User: The target is the response regulator SirA from Shewanella.

Target sequence: MTFIDLTAYRCPLALVKLKLALKGLDDMERAQISLADAGSRRDVPRFLTKAQYQIQELRNDEQMLVLAVVKTANA

Starting antibody Fv, numbered sequentially along each chain: VH: QVQLVQSGAEVKKPGASVKVSCKAFGYTFTSYHIHWVRQAPGQGLEWVGWIMHYDSDTRYAQKFQGRVTMTRDTSISTAYMELSRLRSDDTAVYYCARQPGWISTGLDSWGQGTMVTVSS VL: DIQMTQSPSSVSASVGDRVTIACQASQYIFRYLNWYQQRPGKAPQLLIYKANRLQSGVPSRFSGSGSGTDFTLTINSLQPEDFATYYCQQTDNYVSTFGGGTKLEIK

A model of the two together, with the target as the first chain:
């Protein structure tokens, strides 16, 4: 599994790094995305949904949000 | 210049514990995970475990579960591995190595290794 | 834990030869497989990650292939500095494992 840990970053840098990481994923590759900043935790799920990623929420507490995604042909 | 500098060689008796340190230089310590890998004399690499940079969560190889503890002190950019109830087959060089947190690729920088010798 | 089997355990080759090293996983790991080089007395160095992605600074004579359970490291046109031991590492889940290693010797 590919781990994408953005907990050290805030948007817009967090989104820039996410887009670079997603561009490097192979078709049907599984990745796990970790987020801590409130802005990133709001904006990243919106971006992923708009980009048509399959999203599963693995963790959502006061410390962090963790999302599992699978890269599809539409993404 | 990225560098991981480990504590010096240790000689221990069976049943003791050892704590190895790994100090990071030249990069943002909290942006990388730390793995520990050992190598017994003349043998291959054996993964011990890792500590994640974001919440200090740890995962260990099953054979070390219950005997190993990995910690870190971010104020001094240092990771630690403590192995307890040592036995002679724990004699090995213990490496720390970093993995990018931003995207998990591979172990792209390694410490120099710490020889731990367990003898009666 | 996922078991990783490397073959051969050792191989002798000459400068300029092409060498292929195999690694097999005990279960499906997609492409979550890295390759490392270790020279005698030195720490390992990353060569390849995610089965076929070349690490920055690694010569293009190194290449990786495979998916699922069967993986290959290929070294085209061996150089003197390539005589070392090579390890695969699976990273499919939170618990990683290494293969047993392949020693590449000059002859």
């Amino acid at each position: 599994m590919t781990f994408i840990d953005l907990t050290a970053y805030r948007c817009p840098l967090a989104l820039v790094k996410l887009k670079l990481a997603l561009k490097g994923l192979d078709d049907m590759e599984r990745a796990q995305i970790s987020l801590a900043d409130a802005g990133s935790r709001r904006d990243v799920p919106r971006f992923l949904t708009k980009a048509q990623y399959q999203i599963q929420e693995l963790r959502n507490d006061e410390q962090m949000l963790v999302l599992a995604v699978v890269k599809t042909a539409n993404a | 210049q990225v560098q991981l500098v480990q504590s010096g060689a240790e000689v221990k008796k069976p049943g003791a514990s050892v704590k190895v340190s790994c100090k990071a230089f030249g990069y943002t310590f909290t942006s990388y995970h730390i793995h520990w890998v050992r190598q017994a004399p003349g043998q291959g690499l054996e993964w011990v475990g890792w500590i994640m940079h974001y919440d200090s969560d740890t995962r260990y190889a099953q054979k070390f579960q219950g005997r190993v503890t990995m910690t870190r002190d971010t104020s001094i950019s240092t990771a630690y591995m403590e192995l307890s109830r040592l036995r002679s087959d724990d004699t090995a060089v213990y490496y720390c190595a970093r993995q990018p947190g931003w995207i998990s690729t591979g172990l792209d920088s390694w410490g120099q290794g710490t020889m731990v010798t367990v003898s009666s | 834990d996922i078991q990783m089997t490397q073959s051969p355990s050792s191989v002798s080759a000459s400068v300029g030869d092409r060498v292929t090293i195999a690694c097999q996983a005990s279960q499906y790991i997609f492409r979550y497989l890295n390759w490392y080089q270790q020279r005698p007395g030195k720490a390992p160095q990353l060569l390849i990650y995610k089965a076929n992605r070349l690490q920055s600074g690694v010569p293009s004579r190194f290449s990786g292939s495979g998916s699922g359970t069967d993986f290959t490291l290929t070294i085209n046109s061996l150089q003197p500095e390539d005589f070392a031991t090579y390890y695969c590492q699976q990273t499919d889940n939170y618990v990683s494992t290494f293969g047993g290693g392949t020693k590449l010797e000059i002859k």

Expert: All structures and binding effects here are computed predictions that would need confirming by experiment.

User: Does mutating light lysine 50 to arginine leave SirA bound more firmly than the starting design does?

Expert: No, far less firmly, by prediction. Light Lys50 forms a salt bridge with target Glu29 and a hydrogen bond to target Gly24's backbone. Arginine keeps the charge, so its bulkier tip may fit poorly, but the variant has no reliable placement to confirm this.

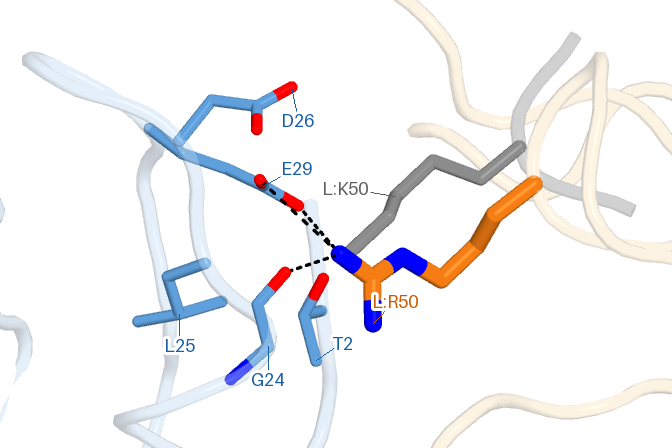
Light lysine 50 (gray) to arginine (orange), with target Gly24, Asp26 and Glu29 in blue. Only one of the repeated predictions is pictured each time, with dashes for its possible hydrogen bonds; the text goes by what most predictions agree on, which may be fewer bonds.

User: Is a variant with light arginine 31 to asparagine, tyrosine 32 to arginine and lysine 50 to arginine a stronger binder?

Expert: No, it is predicted to be much weaker. It gives up light Arg31's salt bridge to target Asp26 and light Tyr32's packing against target Met1 and Glu29. Its new contacts are uncertain, and light Arg50 alone could explain the loss.

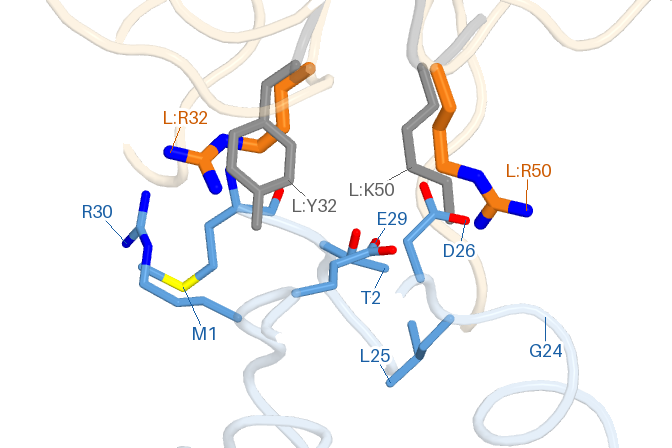
Light lysine 50 and tyrosine 32 to arginine, overlaid on the earlier pose near target Met1 and Glu29.

User: Is binding lower or higher after heavy methionine 52 to arginine, heavy aspartate 55 to tyrosine and light tyrosine 32 to asparagine?

Expert: Predicted binding is much higher, making this the best design so far. Heavy Met52 has no lasting contact, whereas Arg52 pairs with target Asp5's charge. Heavy Tyr55 trades a salt bridge to target Arg59 for packing against target Thr7, Ala36, Gln63 and Met64. Light Asn32 replaces ring packing with hydrogen bonds to target Glu29 and Met1's backbone. All three carry forward, though none can be credited individually.

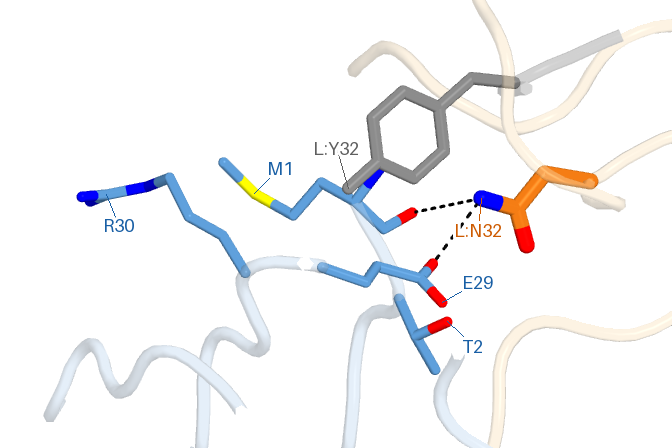
Light tyrosine 32 to asparagine, beside target Met1, Thr2 and Glu29.

User: Which binds more tightly, the heavy glycine 101 to tyrosine variant or the best design so far?

Expert: The best design so far, by prediction. Heavy Tyr101 touches target Asp5 and Ala8 and hydrogen-bonds to target Thr7, but loses glycine's backbone bond with Asp5. The added contacts apparently fail to compensate.

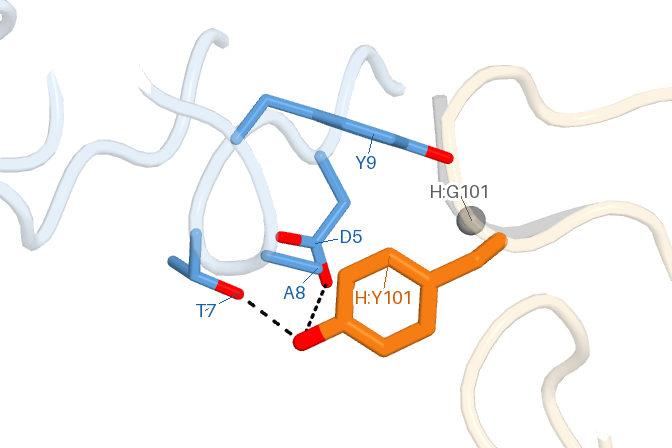
Heavy glycine 101 to tyrosine, near target Asp5, Thr7 and Ala8.

User: True or false: with heavy aspartate 57 to glutamate, the antibody no longer binds as well.

Expert: False; it is expected to bind about as well. Heavy Asp57 only grazes target Arg59 and glutamate finds no stable partner, so little seems at stake. Aspartate stays.

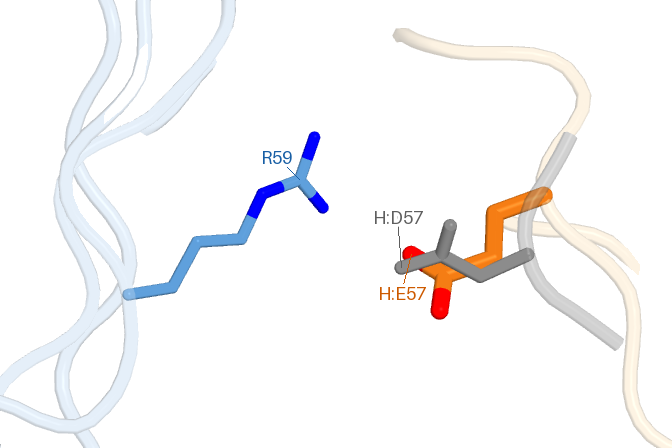
Heavy aspartate 57 to glutamate, with target Arg59.

User: Say whether light asparagine 32 to isoleucine raises binding.

Expert: It doesn't; predicted binding drops sharply. Isoleucine's side chain cannot supply light Asn32's hydrogen bonds to target Met1 and Glu29. That is a plausible cause, although the variant's position on SirA is uncertain.

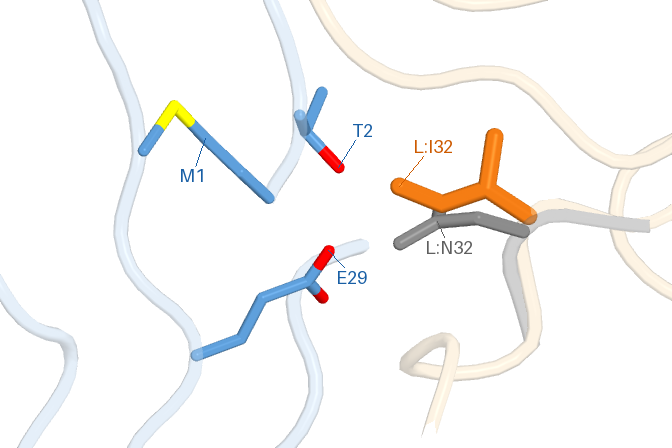
Light asparagine 32 to isoleucine, overlaid on the earlier pose beside target Met1 and Glu29.

User: Does light asparagine 93 to proline leave SirA held more firmly?

Expert: No, far less firmly in the predictions. Light Asn93 only brushes target Phe3, so its contacts don't explain this, and no dependable pose emerges. Proline may distort the loop where neighbouring light Asp92 binds target Met1's backbone.

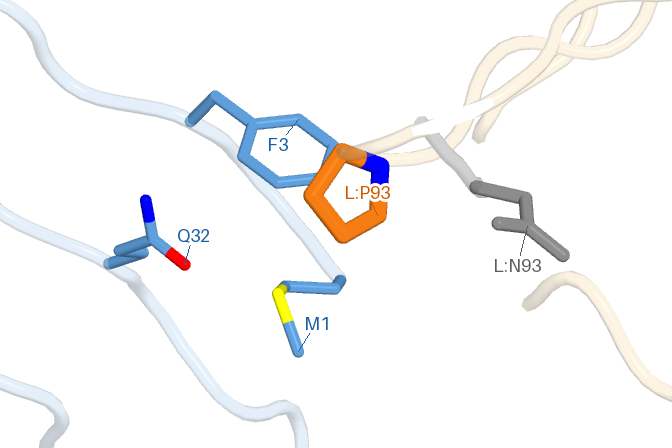
Light asparagine 93 to proline, overlaid on the earlier pose near target Met1 and Phe3.

User: Do heavy aspartate 57 to glutamate, heavy glycine 101 to proline and light phenylalanine 30 to glutamine together make a stronger binder?

Expert: No, a weaker one, as modelled. Heavy Pro101 meets target Tyr9 but loses the backbone bond to target Asp5, while heavy Trp102 slips off target Leu20 and Ala21. Light Gln30 swaps packing against target Asp26 and Met28 for hydrogen bonds to target Thr2 and Arg30. Heavy Glu57 changes little alone, which points toward the other two mutations.

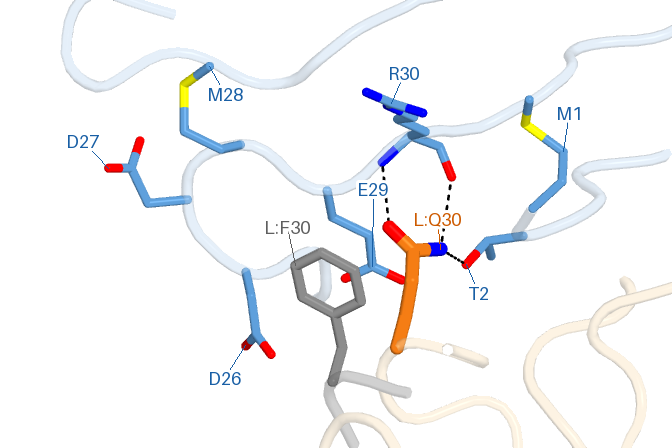
Light phenylalanine 30 to glutamine, among target Thr2, Asp26, Glu29 and Arg30.

User: Is binding lower or higher after light threonine 91 to valine?

Expert: Computed binding is much lower. Light Thr91 makes only glancing contact with target Met1 and Phe3, and the variant cannot be placed reliably. The lost hydroxyl may support the loop, but the contacts leave this unexplained.

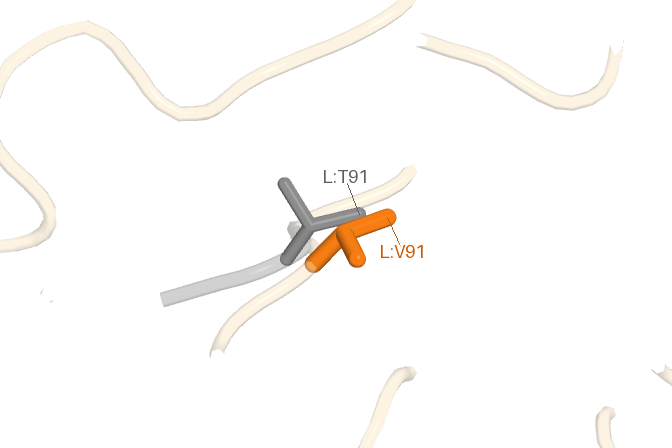
Light threonine 91 to valine, overlaid on the earlier pose, with no target residue close enough to draw.

User: Compare heavy histidine 53 to alanine with the best design so far: which binds more tightly?

Expert: The alanine variant is predicted to, and it carries forward. Heavy His53 rests against target Asp5; alanine leaves that contact, and heavy Arg52 now packs against Asp5 besides forming its salt bridge. Removing the ring may give the arginine room to settle.

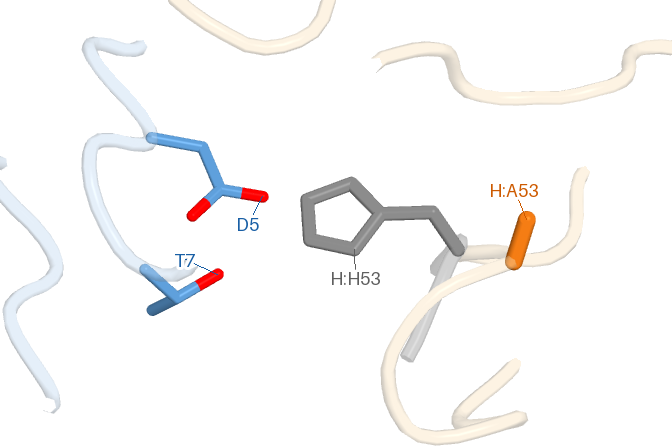
Heavy histidine 53 to alanine, near target Asp5 and Thr7.

User: True or false: with heavy histidine 33 to arginine, arginine 52 to threonine and tyrosine 54 to glutamine, binding suffers.

Expert: True, and severely, by prediction. Heavy Arg33 lies against target Phe3 instead of hydrogen-bonding to target Asp5, and heavy Thr52 loses the Asp5 salt bridge. Heavy Gln54 still touches target Ala8. Heavy Gly101 also lets go of Asp5, so abandoning that aspartate is the likely cost.

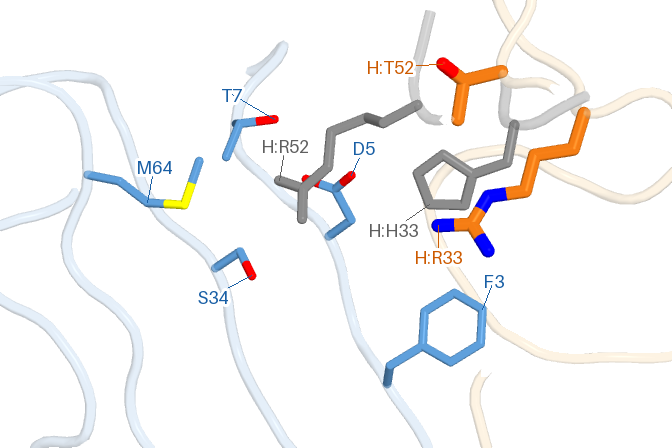
Heavy arginine 52 to threonine and histidine 33 to arginine, around target Phe3, Asp5 and Met64.

User: Say whether combining heavy glycine 101 to proline, heavy isoleucine 103 to phenylalanine and light tyrosine 94 to glutamate raises binding.

Expert: It doesn't; it greatly lowers predicted binding. Heavy Phe103 loses isoleucine's fit against target Thr2 and Ala21, and light Glu94 loses tyrosine's hold on target Gln32. In this trial proline keeps the backbone bond to target Asp5, but heavy Trp102 loses its own. No single mutation can be blamed.

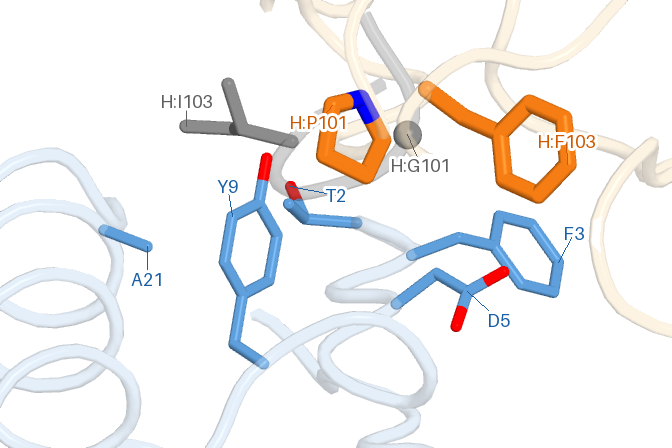
Heavy glycine 101 to proline and isoleucine 103 to phenylalanine, near target Thr2, Asp5 and Ala21.

User: I'm curious whether heavy histidine 33, heavy tyrosine 55 and light aspartate 92, each mutated to asparagine, leave SirA bound more firmly.

Expert: No, far less firmly, as computed. Heavy Asn33 loses target Asp5, and heavy Asn55 loses target Thr7, Ala36 and Met64. Light Asn92 keeps the bonds to target Met1 and removes a negative charge near target Glu29, so the heavy mutations look the likelier cause.

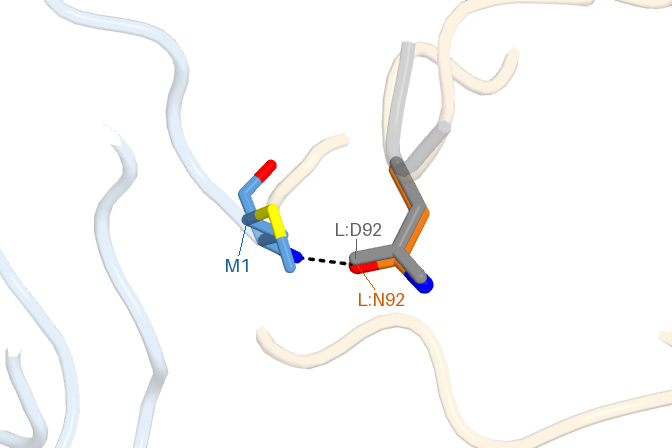
Light aspartate 92 to asparagine, beside target Met1.

User: Is the heavy tryptophan 102 to aspartate variant a stronger binder?

Expert: No, it is predicted to be far weaker. Heavy Trp102 spans target Tyr9, Lys17, Leu20 and Ala21 and bonds to target Asp5's backbone. Aspartate retains only Lys17, and its new salt bridge there seems a poor substitute for broad nonpolar packing.

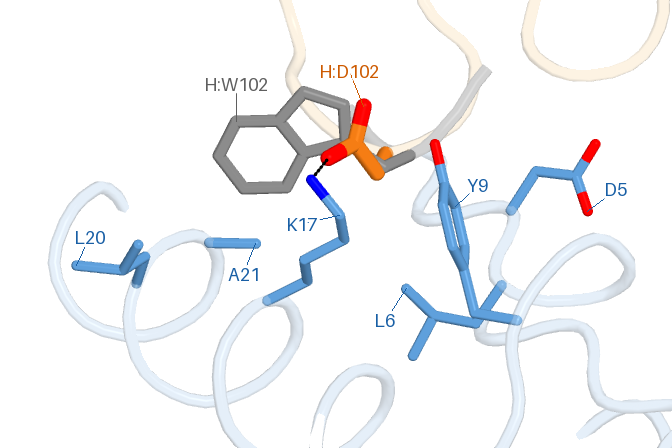
Heavy tryptophan 102 to aspartate, among target Tyr9, Lys17, Leu20 and Ala21.

User: Is binding lower or higher after heavy tyrosine 54 to phenylalanine, heavy tryptophan 102 to serine and light asparagine 93 to serine?

Expert: Much lower, by prediction. Heavy Phe54 keeps target Ala8 and adds Thr7, and light Ser93 still just skims target Phe3. Heavy Ser102 reaches only target Lys17, echoing the aspartate trial and suggesting that the missing ring matters again.

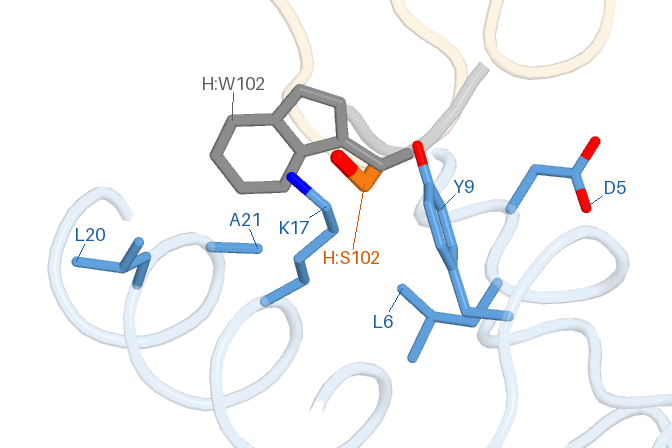
Heavy tryptophan 102 to serine, among target Tyr9, Lys17, Leu20 and Ala21.

User: Which design is best overall, and what does SirA want from a binder?

Expert: The best combines heavy Arg52, Ala53 and Tyr55 with light Asn32, and is predicted to bind far better than the start.

Final sequence: VH: QVQLVQSGAEVKKPGASVKVSCKAFGYTFTSYHIHWVRQAPGQGLEWVGWIRAYYSDTRYAQKFQGRVTMTRDTSISTAYMELSRLRSDDTAVYYCARQPGWISTGLDSWGQGTMVTVSS VL: DIQMTQSPSSVSASVGDRVTIACQASQYIFRNLNWYQQRPGKAPQLLIYKANRLQSGVPSRFSGSGSGTDFTLTINSLQPEDFATYYCQQTDNYVSTFGGGTKLEIK

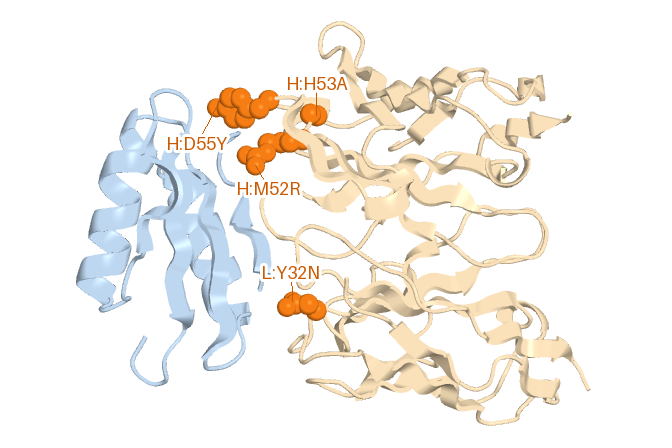
The final complex, with SirA pale blue, the antibody pale orange and the mutated side chains as orange spheres.

The predictions favor surrounding target Asp5 with a hydrogen-bonding histidine at heavy 33 and a positive arginine at heavy 52, beside a small residue at heavy 53. Heavy Gly101, Trp102 and Ser104 pair with the target's backbone at Asp5 and Phe3. Packing comes from a large aromatic at heavy 102, a branched hydrophobic residue at heavy 103, and tyrosines at heavy 55 and light 94.

On the light chain, they favor polar partners: Asn32 for target Met1, Thr2 and Glu29, Arg31 for target Asp26, and Lys50 for target Thr2. They discourage small polar replacements for heavy Trp102, bulk at heavy 101, nonpolar swaps at light 32 or 91, proline at light 93, and even arginine at light 50.